The target is a head-tail connector protein from Stenotrophomonas. Its site is a mostly helical surface of small and hydrophobic side chains, bordered by charged ones.

Target sequence: MSIPTMMQAKSYLRLIDGDLDAVVILAISAAQAEMDAFIGGDTAALRWPADEDVPGDVTGAALLLLKLHFEESDPERAEQWRAIAQRLLFPYRVASGVKEA

The starting binder is a helical miniprotein of 84 residues: MSESSRRRRRRIAEAVARRMVDVYARQSDDSPEEMFKRIMAQILRNMFRAMEESPDLDPDDIAELGVELREILWDALQEHAKRQ

Structure prediction before any mutation:
């Protein structure tokens, strides 16, 4: 089970055909790696092994991180999106216990 | 698949590889070879899940990107190593 799922990712990116399917899989991998590095401890896939167990804000953060690979954004705008993703993920951080802005 | 789609796919794959290297390098002092194995393992895991969940995926496209990805990822790892 991936977070986000392939269906969620393609719907979010508004991809209808399969031309970019292989690279969406790669982008999901990058989003998962970035999310897991931020939250620490067990990976999101281990914490939420079924789709229905995944909190909506975790899925939302993963989708934001995924989208950055498909847009040509300047570095400042990309950092704004990453900050939003981190805010969504902050309640799930294992090592912190303290919110980071 | 169109030529423009292949170019976009390649550019996105390159961006993804750079990001994954940056993420993995900040977590450990792994050698480039170990990071290559870890990153590829995660990608393969996601490829298997995607194929299980969507029989519409074209395995030839996945295999073609897989061949390209080995070079792309290794180049990203070497570029990162030069910056250290």
């Amino acid at each position: 089970m991936s977070i986000p799922t392939m269906m969620q990712a393609k719907s979010y990116l508004r991809l209808i055909d399969g031309d970019l399917d292989a690279v969406v899989i790669l982008a999901i991998s990058a989003a998962q790696a970035e999310m897991d590095a931020f939250i620490g401890g067990d990976t999101a896939a281990l914490r939420w092994p079924a789709d229905e167990d995944v909190p909506g804000d975790v899925t939302g953060a993963a989708l934001l991180l995924l989208k950055l690979h498909f847009e040509e954004s300047d570095p400042e705008r990309a950092e704004q999106w990453r900050a939003i993703a981190q805010r969504l993920l902050f309640p799930y951080r294992v090592a912190s216990g303290v919110k980071e802005a | 698949m169109s030529e423009s789609s292949r170019r976009r796919r390649r550019r996105i794959a390159e961006a993804v590889a750079r990001r994954m290297v940056d993420v993995y390098a900040r977590q450990s002092d792994d050698s480039p070879e170990e990071m290559f194995k870890r990153i590829m393992a995660q990608i393969l895991r996601n490829m298997f899940r995607a194929m299980e969940e969507s029989p519409d995926l074209d395995p030839d496209d996945i295999a073609e990107l897989g061949v390209e990805l080995r070079e792309i990822l290794w180049d990203a790892l070497q570029e990162h190593a030069k910056r250290q």

Every structure and every shift in binding described here is computed, and none has been checked by experiment.

Binder helix 1 runs along the target from Asp19 to Ala37 and also meets target His69 and Phe70, while helices 2 and 3 close in around target Ile25 and Leu26. Each design is made from the template, the best design so far. Residues belong to the binder unless marked as the target's.

## Design 1: positions 23 and 49

The mutations are Val23 to Ile and Arg49 to Ala. Val23, on helix 1, rests on target Ala33 and Glu34, and Arg49, on helix 2, lies against target Met1. Predicted binding comes out about level with the template, which stays.

Ile23 keeps the same partners, while Ala49 only grazes target Met1. There seems to be room for an extra methyl at 23, and little need for the long arginine.

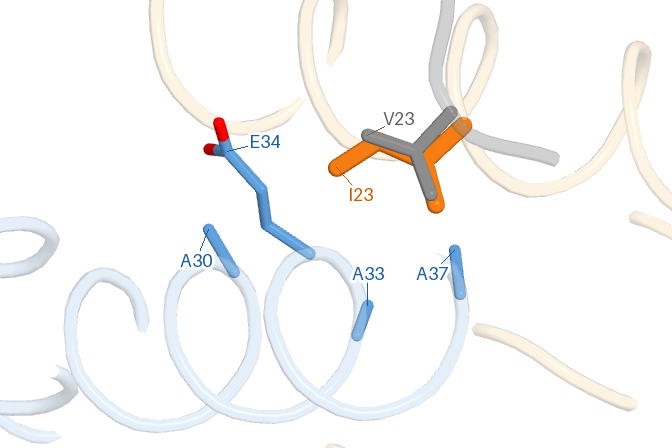
Val23 to Ile, with the old side chain gray, the new one orange, and target Ala30, Ala33, Glu34 and Ala37 blue. The close-ups each come from a single predicted structure, whose polar contacts are dashed; the text goes by what most predictions agree on, which may be fewer bonds.

## Design 2: positions 19 and 46

Arg19 to Met comes with Asn46 to Ile. Arg19 forms a salt bridge with target Glu34 and touches target His69 and the like-charged Arg82. Asn46, on helix 2, hydrogen bonds to target Ser29. The pair seems to diminish predicted affinity sharply.

Met19 still reaches target Glu34 and His69, and Ile46 target Ser29, but only by packing. Leaving those polar groups without their partners is the likely cost.

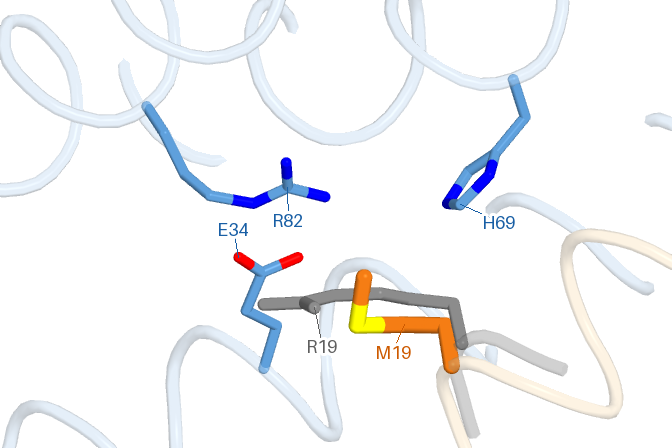
Arg19 to Met, beside target Glu34, His69 and Arg82.

## Design 3: positions 8, 13 and 20

Helix 1 takes Arg8 to Pro, Ala13 to Lys and Met20 to Leu. Arg8 leans on target Leu20, Ala13 skims target Val23 and Leu26, and Met20 covers target Ser29 and Ala30. The computed call is weaker binding than the template.

The binder shifts, with Pro8 disengaged, Lys13 against target Val23 and Leu20 keeping methionine's partners. Proline may disturb the helix, which would fit Met1 and Ser5 losing contacts with target Asp19.

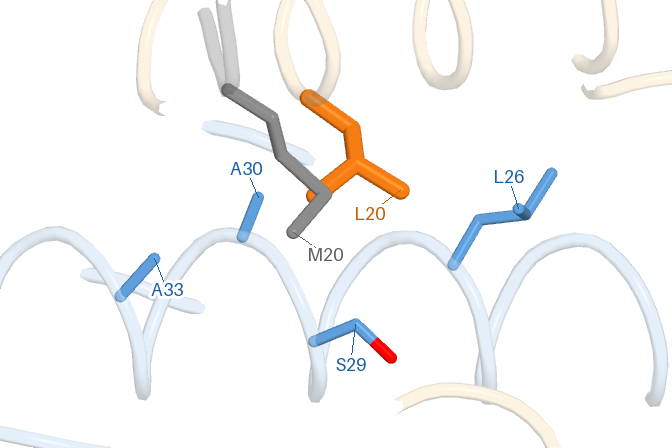
Met20 to Leu, with target Leu26, Ser29, Ala30 and Ala33.

## Design 4: positions 1, 15 and 61

Here we have Met1 to Ser, Ala15 to Met and Asp61 to Glu. The terminal Met1 touches target Asp19, while Ala15 brushes target His69 and Asp61, on helix 3, brushes target Ala22. It would seem that these leave predicted affinity lower.

Ser1 lets go, Met15 settles against target His69, and Glu61 remains peripheral. Perhaps the new packing fails to repay the lost terminal contact.

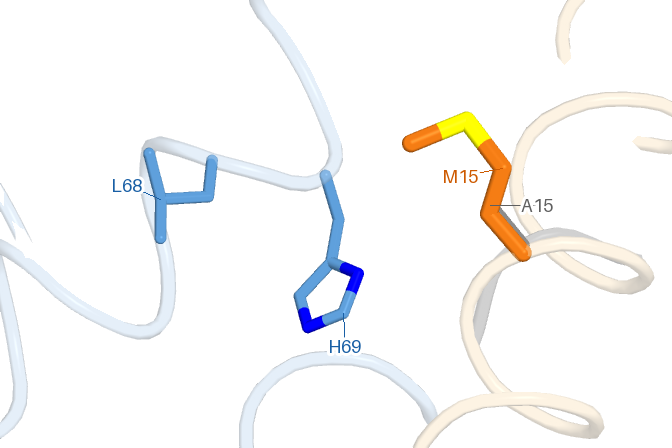
Ala15 to Met, near target Leu68 and His69.

## Design 5: positions 9 and 53

Arg9 to Ile is paired with Glu53 to Ile. Arg9 lies on target Val23, and Glu53, on helix 2, hardly reaches target Met1. As far as modelled binding goes, the pair is strongly detrimental.

Ile9 meets target Leu20 and Val23 and Ile53 stays marginal, but contacts from Met1 and Ser5 to target Asp19 are lost. These edge positions may suit charged side chains that can face water.

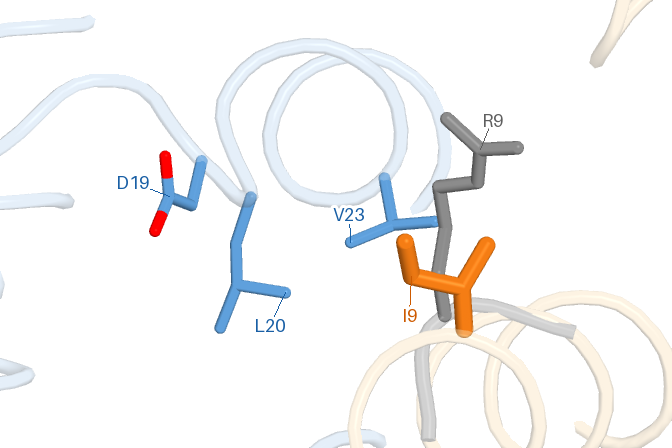
Arg9 to Ile, with target Asp19, Leu20 and Val23.

## Design 6: positions 16 and 53

Two changes are made, Val16 to Ile and Glu53 to Asp. Val16 sits among target Leu26, Ala27 and His69, and Glu53 grazes target Met1. The predicted outcome is essentially no change, so the template stays.

Both replacements keep those contacts, although Arg8 leaves target Leu20 and Leu65 leaves target Leu26. The chemistry is probably too similar to matter much.

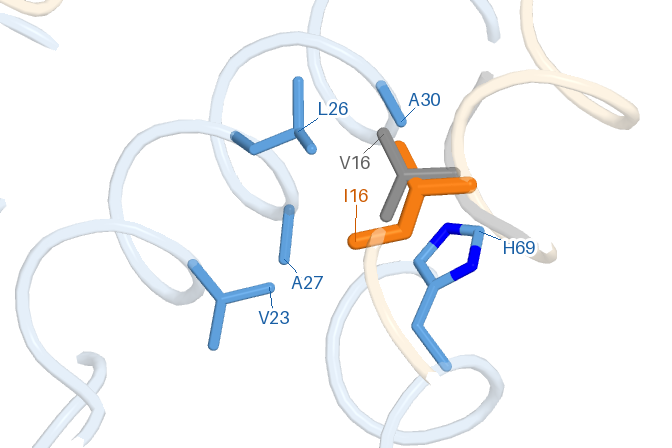
Val16 to Ile, among target Val23, Leu26, Ala27, Ala30 and His69.

## Design 7: positions 8, 13 and 23

This design combines Arg8 to Glu, Ala13 to Leu and Val23 to Ala. Arg8 contacts target Leu20, Ala13 just reaches target Val23 and Leu26, and binder Val23 covers target Ala33 and Glu34. When binding is computed, the result is a large loss.

In a shifted pose, Leu13 presses on target Ala22, Val23 and Leu26, Glu8 has no lasting partner, and Ala23 makes only glancing contact. Adding bulk at one point and removing it at another may tilt helix 1.

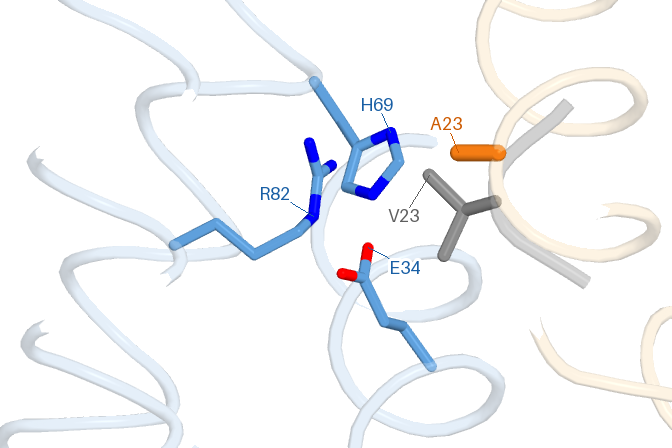
Val23 to Ala, with the old binder laid onto the new pose, near target Glu34, His69 and Arg82.

## Design 8: positions 1, 20 and 27

The mutations are Met1 to Arg, Met20 to Gly and Gln27 to Leu. Met1 touches target Asp19, Met20 target Ser29 and Ala30, and Gln27 target Ala37. Together they appear to cut predicted affinity severely.

The binder moves, Arg1 finds no stable contact, and Leu27 adds target Glu34. Gly20 scarcely meets target Ala30 and His69. A mid-helix glycine plausibly both leaves a gap and loosens the backbone.

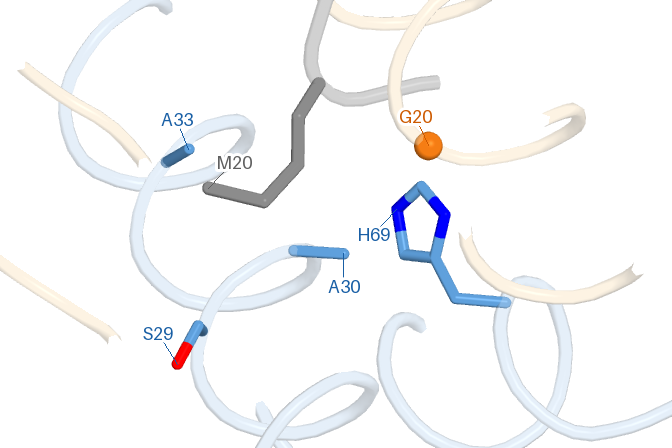
Met20 to Gly, with target Ser29, Ala30, Ala33 and His69.

## Design 9: positions 12 and 47

Ile12 to Lys accompanies Met47 to Leu. Ile12 nestles among target Val23, His69 and Phe70, and Met47, on helix 2, rests on target Ile25. The prediction is much weaker binding.

Lys12 touches target Leu20, Val23 and Phe70, hydrogen bonding to the backbone of the last. Leu47 nearly loses target Ile25, and the Arg19 salt bridge breaks. One hydrogen bond probably cannot offset these losses and a charge in a hydrophobic patch.

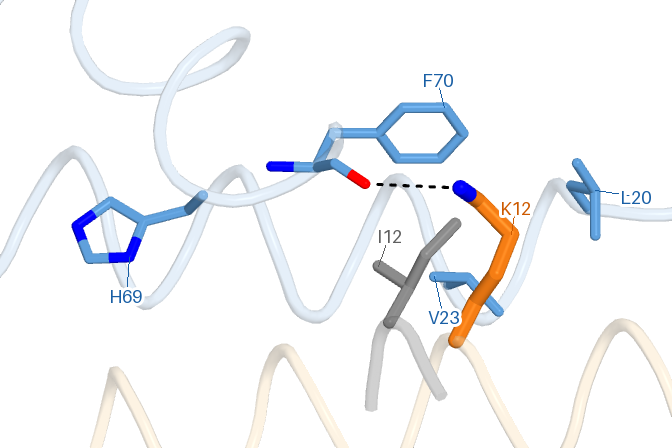
Ile12 to Lys, among target Leu20, Val23, His69 and Phe70.

## Design 10: positions 49 and 65

Arg49 to Thr comes with Leu65 to Phe. Arg49 touches target Met1, and Leu65, on helix 3, covers target Ala22, Val23 and Leu26. These would seem to leave predicted affinity higher, and this design becomes the template.

Both new residues keep the same partners, and Arg19 gains packing against target Glu34. The broader ring may fill the hydrophobic patch better, though its effect cannot be separated from that of Thr49.

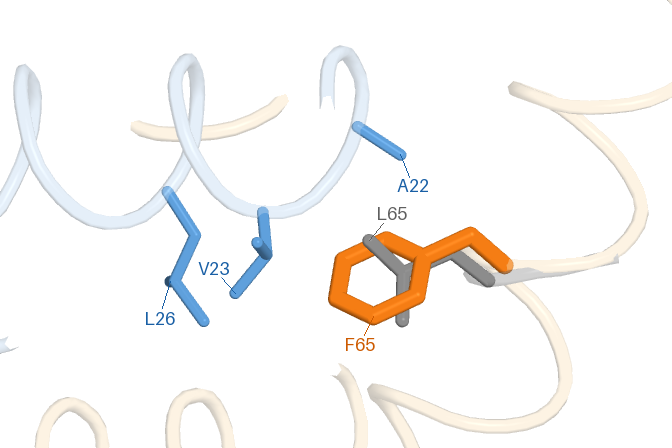
Leu65 to Phe, against target Ala22, Val23 and Leu26.

## Design 11: positions 9 and 58

Arg9 to Trp is joined by Asp58 to Ser. Arg9 rests on target Val23, while Asp58, in a loop, has no regular target partner. For predicted binding, the combination is very harmful.

Trp9 adds target Leu20, Ser58 stays clear, and Arg11 gains a salt bridge to target Glu72. As with Ile9, however, Ser5 loses its hydrogen bond to target Asp19, suggesting that a hydrophobic residue here unsettles the start of helix 1.

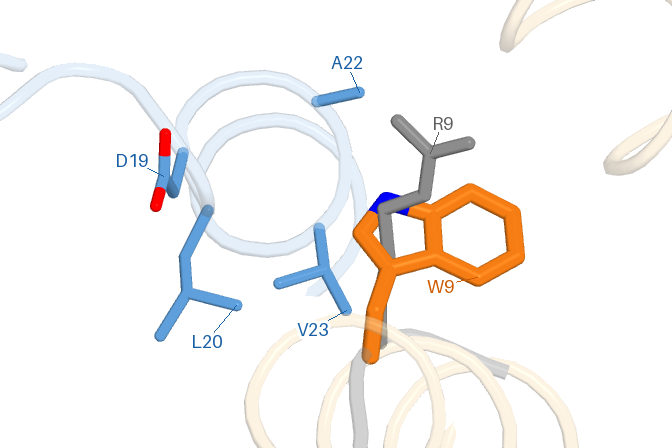
Arg9 to Trp, with target Asp19, Leu20, Ala22 and Val23.

## Design 12: positions 13 and 20

The binder receives Ala13 to Leu and Met20 to Trp. Ala13 skims target Val23 and Leu26, and Met20 lies over target Ser29 and Ala30. The computed outcome is a steep decline in binding.

Leu13 meets target Leu26, and Trp20 spreads over target Leu26, Ser29, Ala30 and Ala33. Meanwhile Thr49 leaves target Met1 and Ile62 leaves target Ala22, so bulk on helix 1 may prop the other helices away.

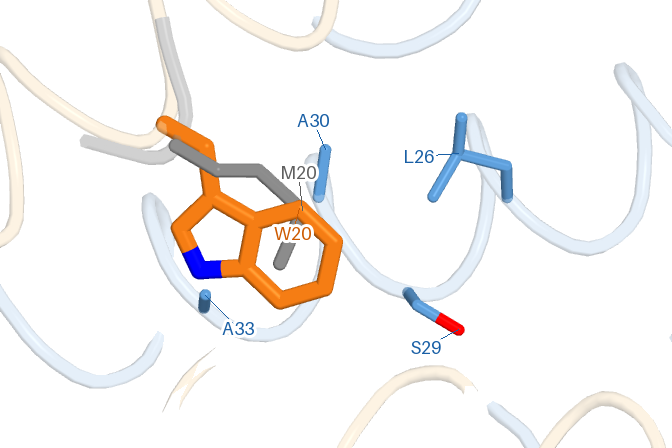
Met20 to Trp, over target Leu26, Ser29, Ala30 and Ala33.

## Design 13: positions 20 and 50

Met20 to Val is combined with Ala50 to Met. Met20 covers target Ser29 and Ala30, and Ala50, on helix 2, abuts target Ile25. Modelled binding shows a heavy loss against the template.

Val20 trades target Ser29 for Leu26, Met50 adds target Ile28, and the Arg19 salt bridge disappears. Short, branched valine may lack methionine's reach, or Met50 may crowd a close approach.

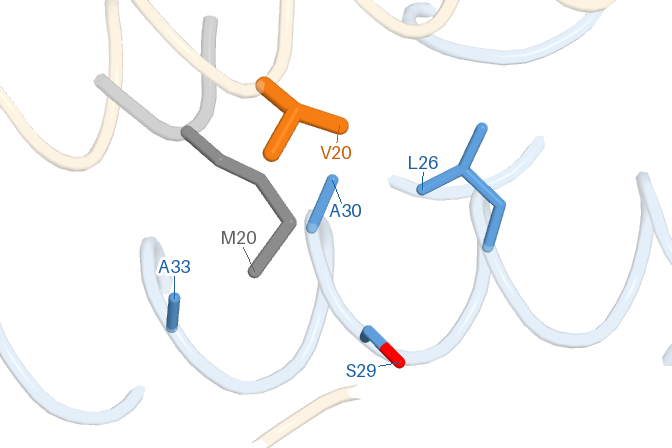
Met20 to Val, beside target Leu26, Ser29, Ala30 and Ala33.

## Design 14: positions 53 and 65

The mutations are Glu53 to Pro and Phe65 to Val. Glu53 brushes target Met1, and Phe65 covers target Ala22, Val23 and Leu26. They seem to reduce predicted affinity greatly.

Pro53 makes no lasting contact, and Val65 no longer reaches target Val23. An underfilled patch is a likely cause, but proline may also distort helix 2.

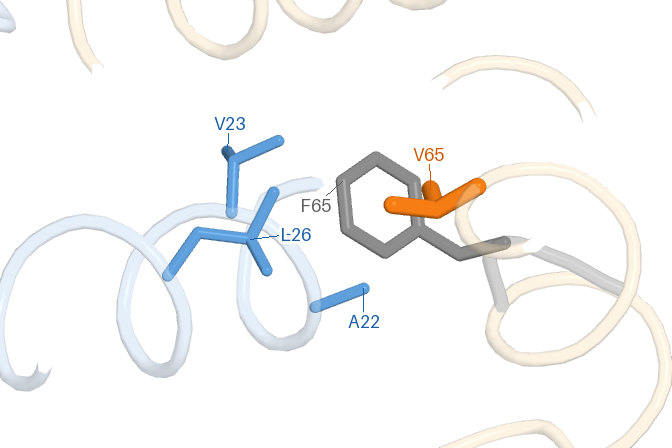
Phe65 to Val, with target Ala22, Val23 and Leu26.

## Design 15: positions 9, 12 and 57

This design carries Arg9 to Trp, Ile12 to Lys and Leu57 to Val. Arg9 touches target Val23, Ile12 target Val23, His69 and Phe70, and the loop residue Leu57 target Asp21. The computed call is far weaker binding.

Trp9 spans target Leu20, Ala22 and Val23, Lys12 again bonds to the backbone of target Phe70, and Val57 moves to target Met6. Ser5 comes off target Asp19. The suspected liabilities at 9 and 12 probably recur.

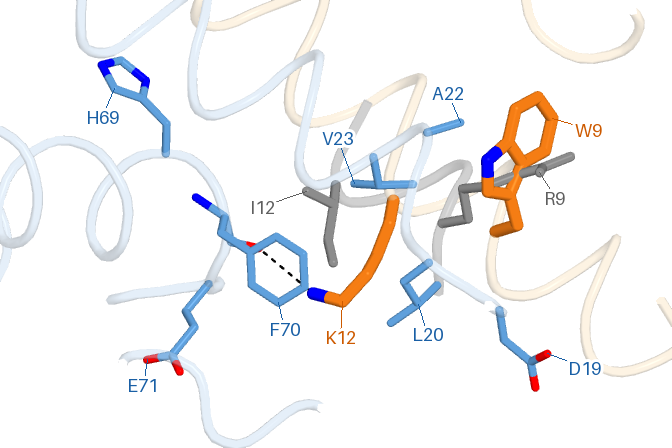
Ile12 to Lys and Arg9 to Trp, near target Asp19, Leu20, Val23, His69 and Phe70.

## Design 16: positions 16, 42 and 43

Val16 to Ile comes with Gln42 to His and Ile43 to Val on helix 2. In this template Val16 touches target Leu26 and His69, Gln42 grazes target Ser29 and Gln32, and Ile43 meets target Leu26. It appears that these leave predicted affinity higher, and all three enter the template.

Ile16 adds target Ala27, and Val43 keeps target Leu26. His42 lies against target Ser29 and Gln32 and hydrogen bonds to the serine's backbone. Since Ile16 was part of a neutral pair earlier, the helix 2 changes may matter more, though neither is tested alone.

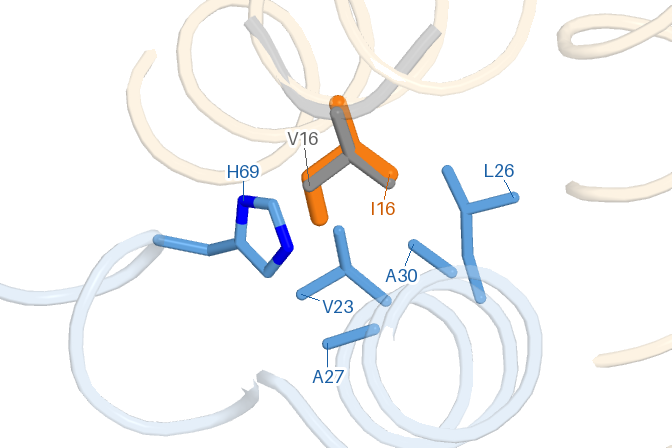
Val16 to Ile, with target Val23, Leu26, Ala27, Ala30 and His69.

## Design 17: positions 19, 24 and 65

The mutations are Arg19 to Met, Tyr24 to Arg and Phe65 to Ile. Arg19 pairs with target Glu34 and touches target His69, Tyr24 brushes target Ala33, and Phe65 covers target Ala22, Val23 and Leu26. As far as predicted binding goes, the set is highly detrimental.

Met19 keeps only target His69, Arg24 finds no stable partner, and Ile65 loses target Val23. Ser5 also leaves target Asp19. The missing salt bridge and thinner packing probably both contribute.

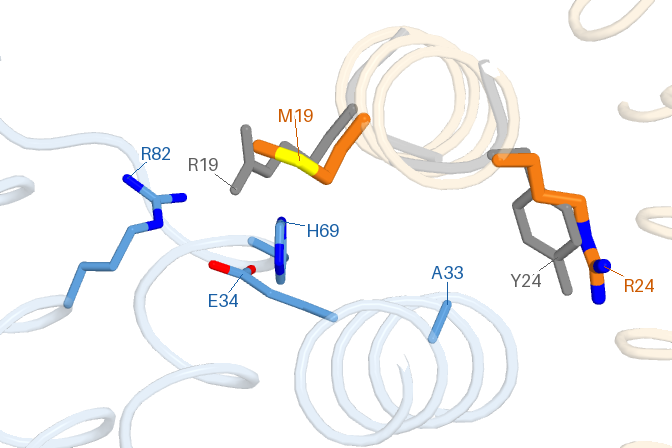
Arg19 to Met and Tyr24 to Arg, with target Ala33, Glu34, His69 and Arg82.

## What this target wants

The best design is design 16, predicted to bind better than the start. It carries Val16 to Ile, Gln42 to His, Ile43 to Val, Arg49 to Thr and Leu65 to Phe.

Final sequence: MSESSRRRRRRIAEAIARRMVDVYARQSDDSPEEMFKRIMAHVLRNMFTAMEESPDLDPDDIAEFGVELREILWDALQEHAKRQ

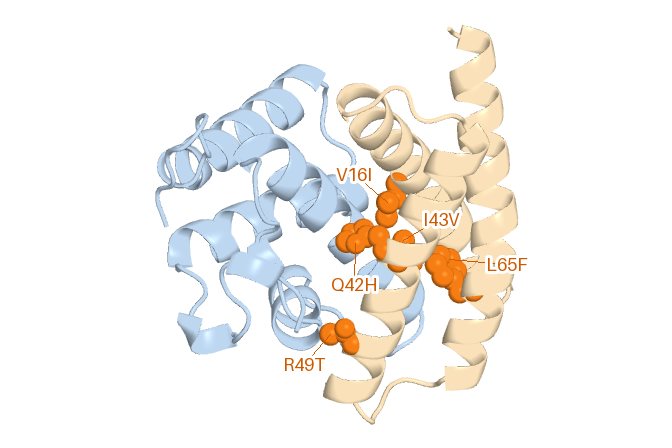
The whole final complex, with the target pale blue, the binder pale orange and the side chains that differ from the start as orange spheres.

The predictions favor hydrophobic cover over target Ala22, Val23, Ile25 and Leu26: isoleucine at 12, valine or isoleucine at 16 and 43, methionine at 47, and a large side chain such as phenylalanine at 65. Over target Ser29 and Ala30 they favor flexible Met20, since designs with glycine, valine, leucine or tryptophan there all fare worse.

Around that core, the favored designs keep polar anchors, with Arg19 paired to target Glu34, Ser5 to target Asp19, and His42 and Asn46 to target Ser29. Position 49 appears tolerant.

Because the mutations always come in groups, individual blame is an inference. Still, the predictions argue against lysine at 12, hydrophobic replacements for Arg9 or Arg19, extra bulk at 13, smaller residues at 65, and proline or glycine within the helices. They favor a snugger fit that preserves the anchors over new contacts that displace them.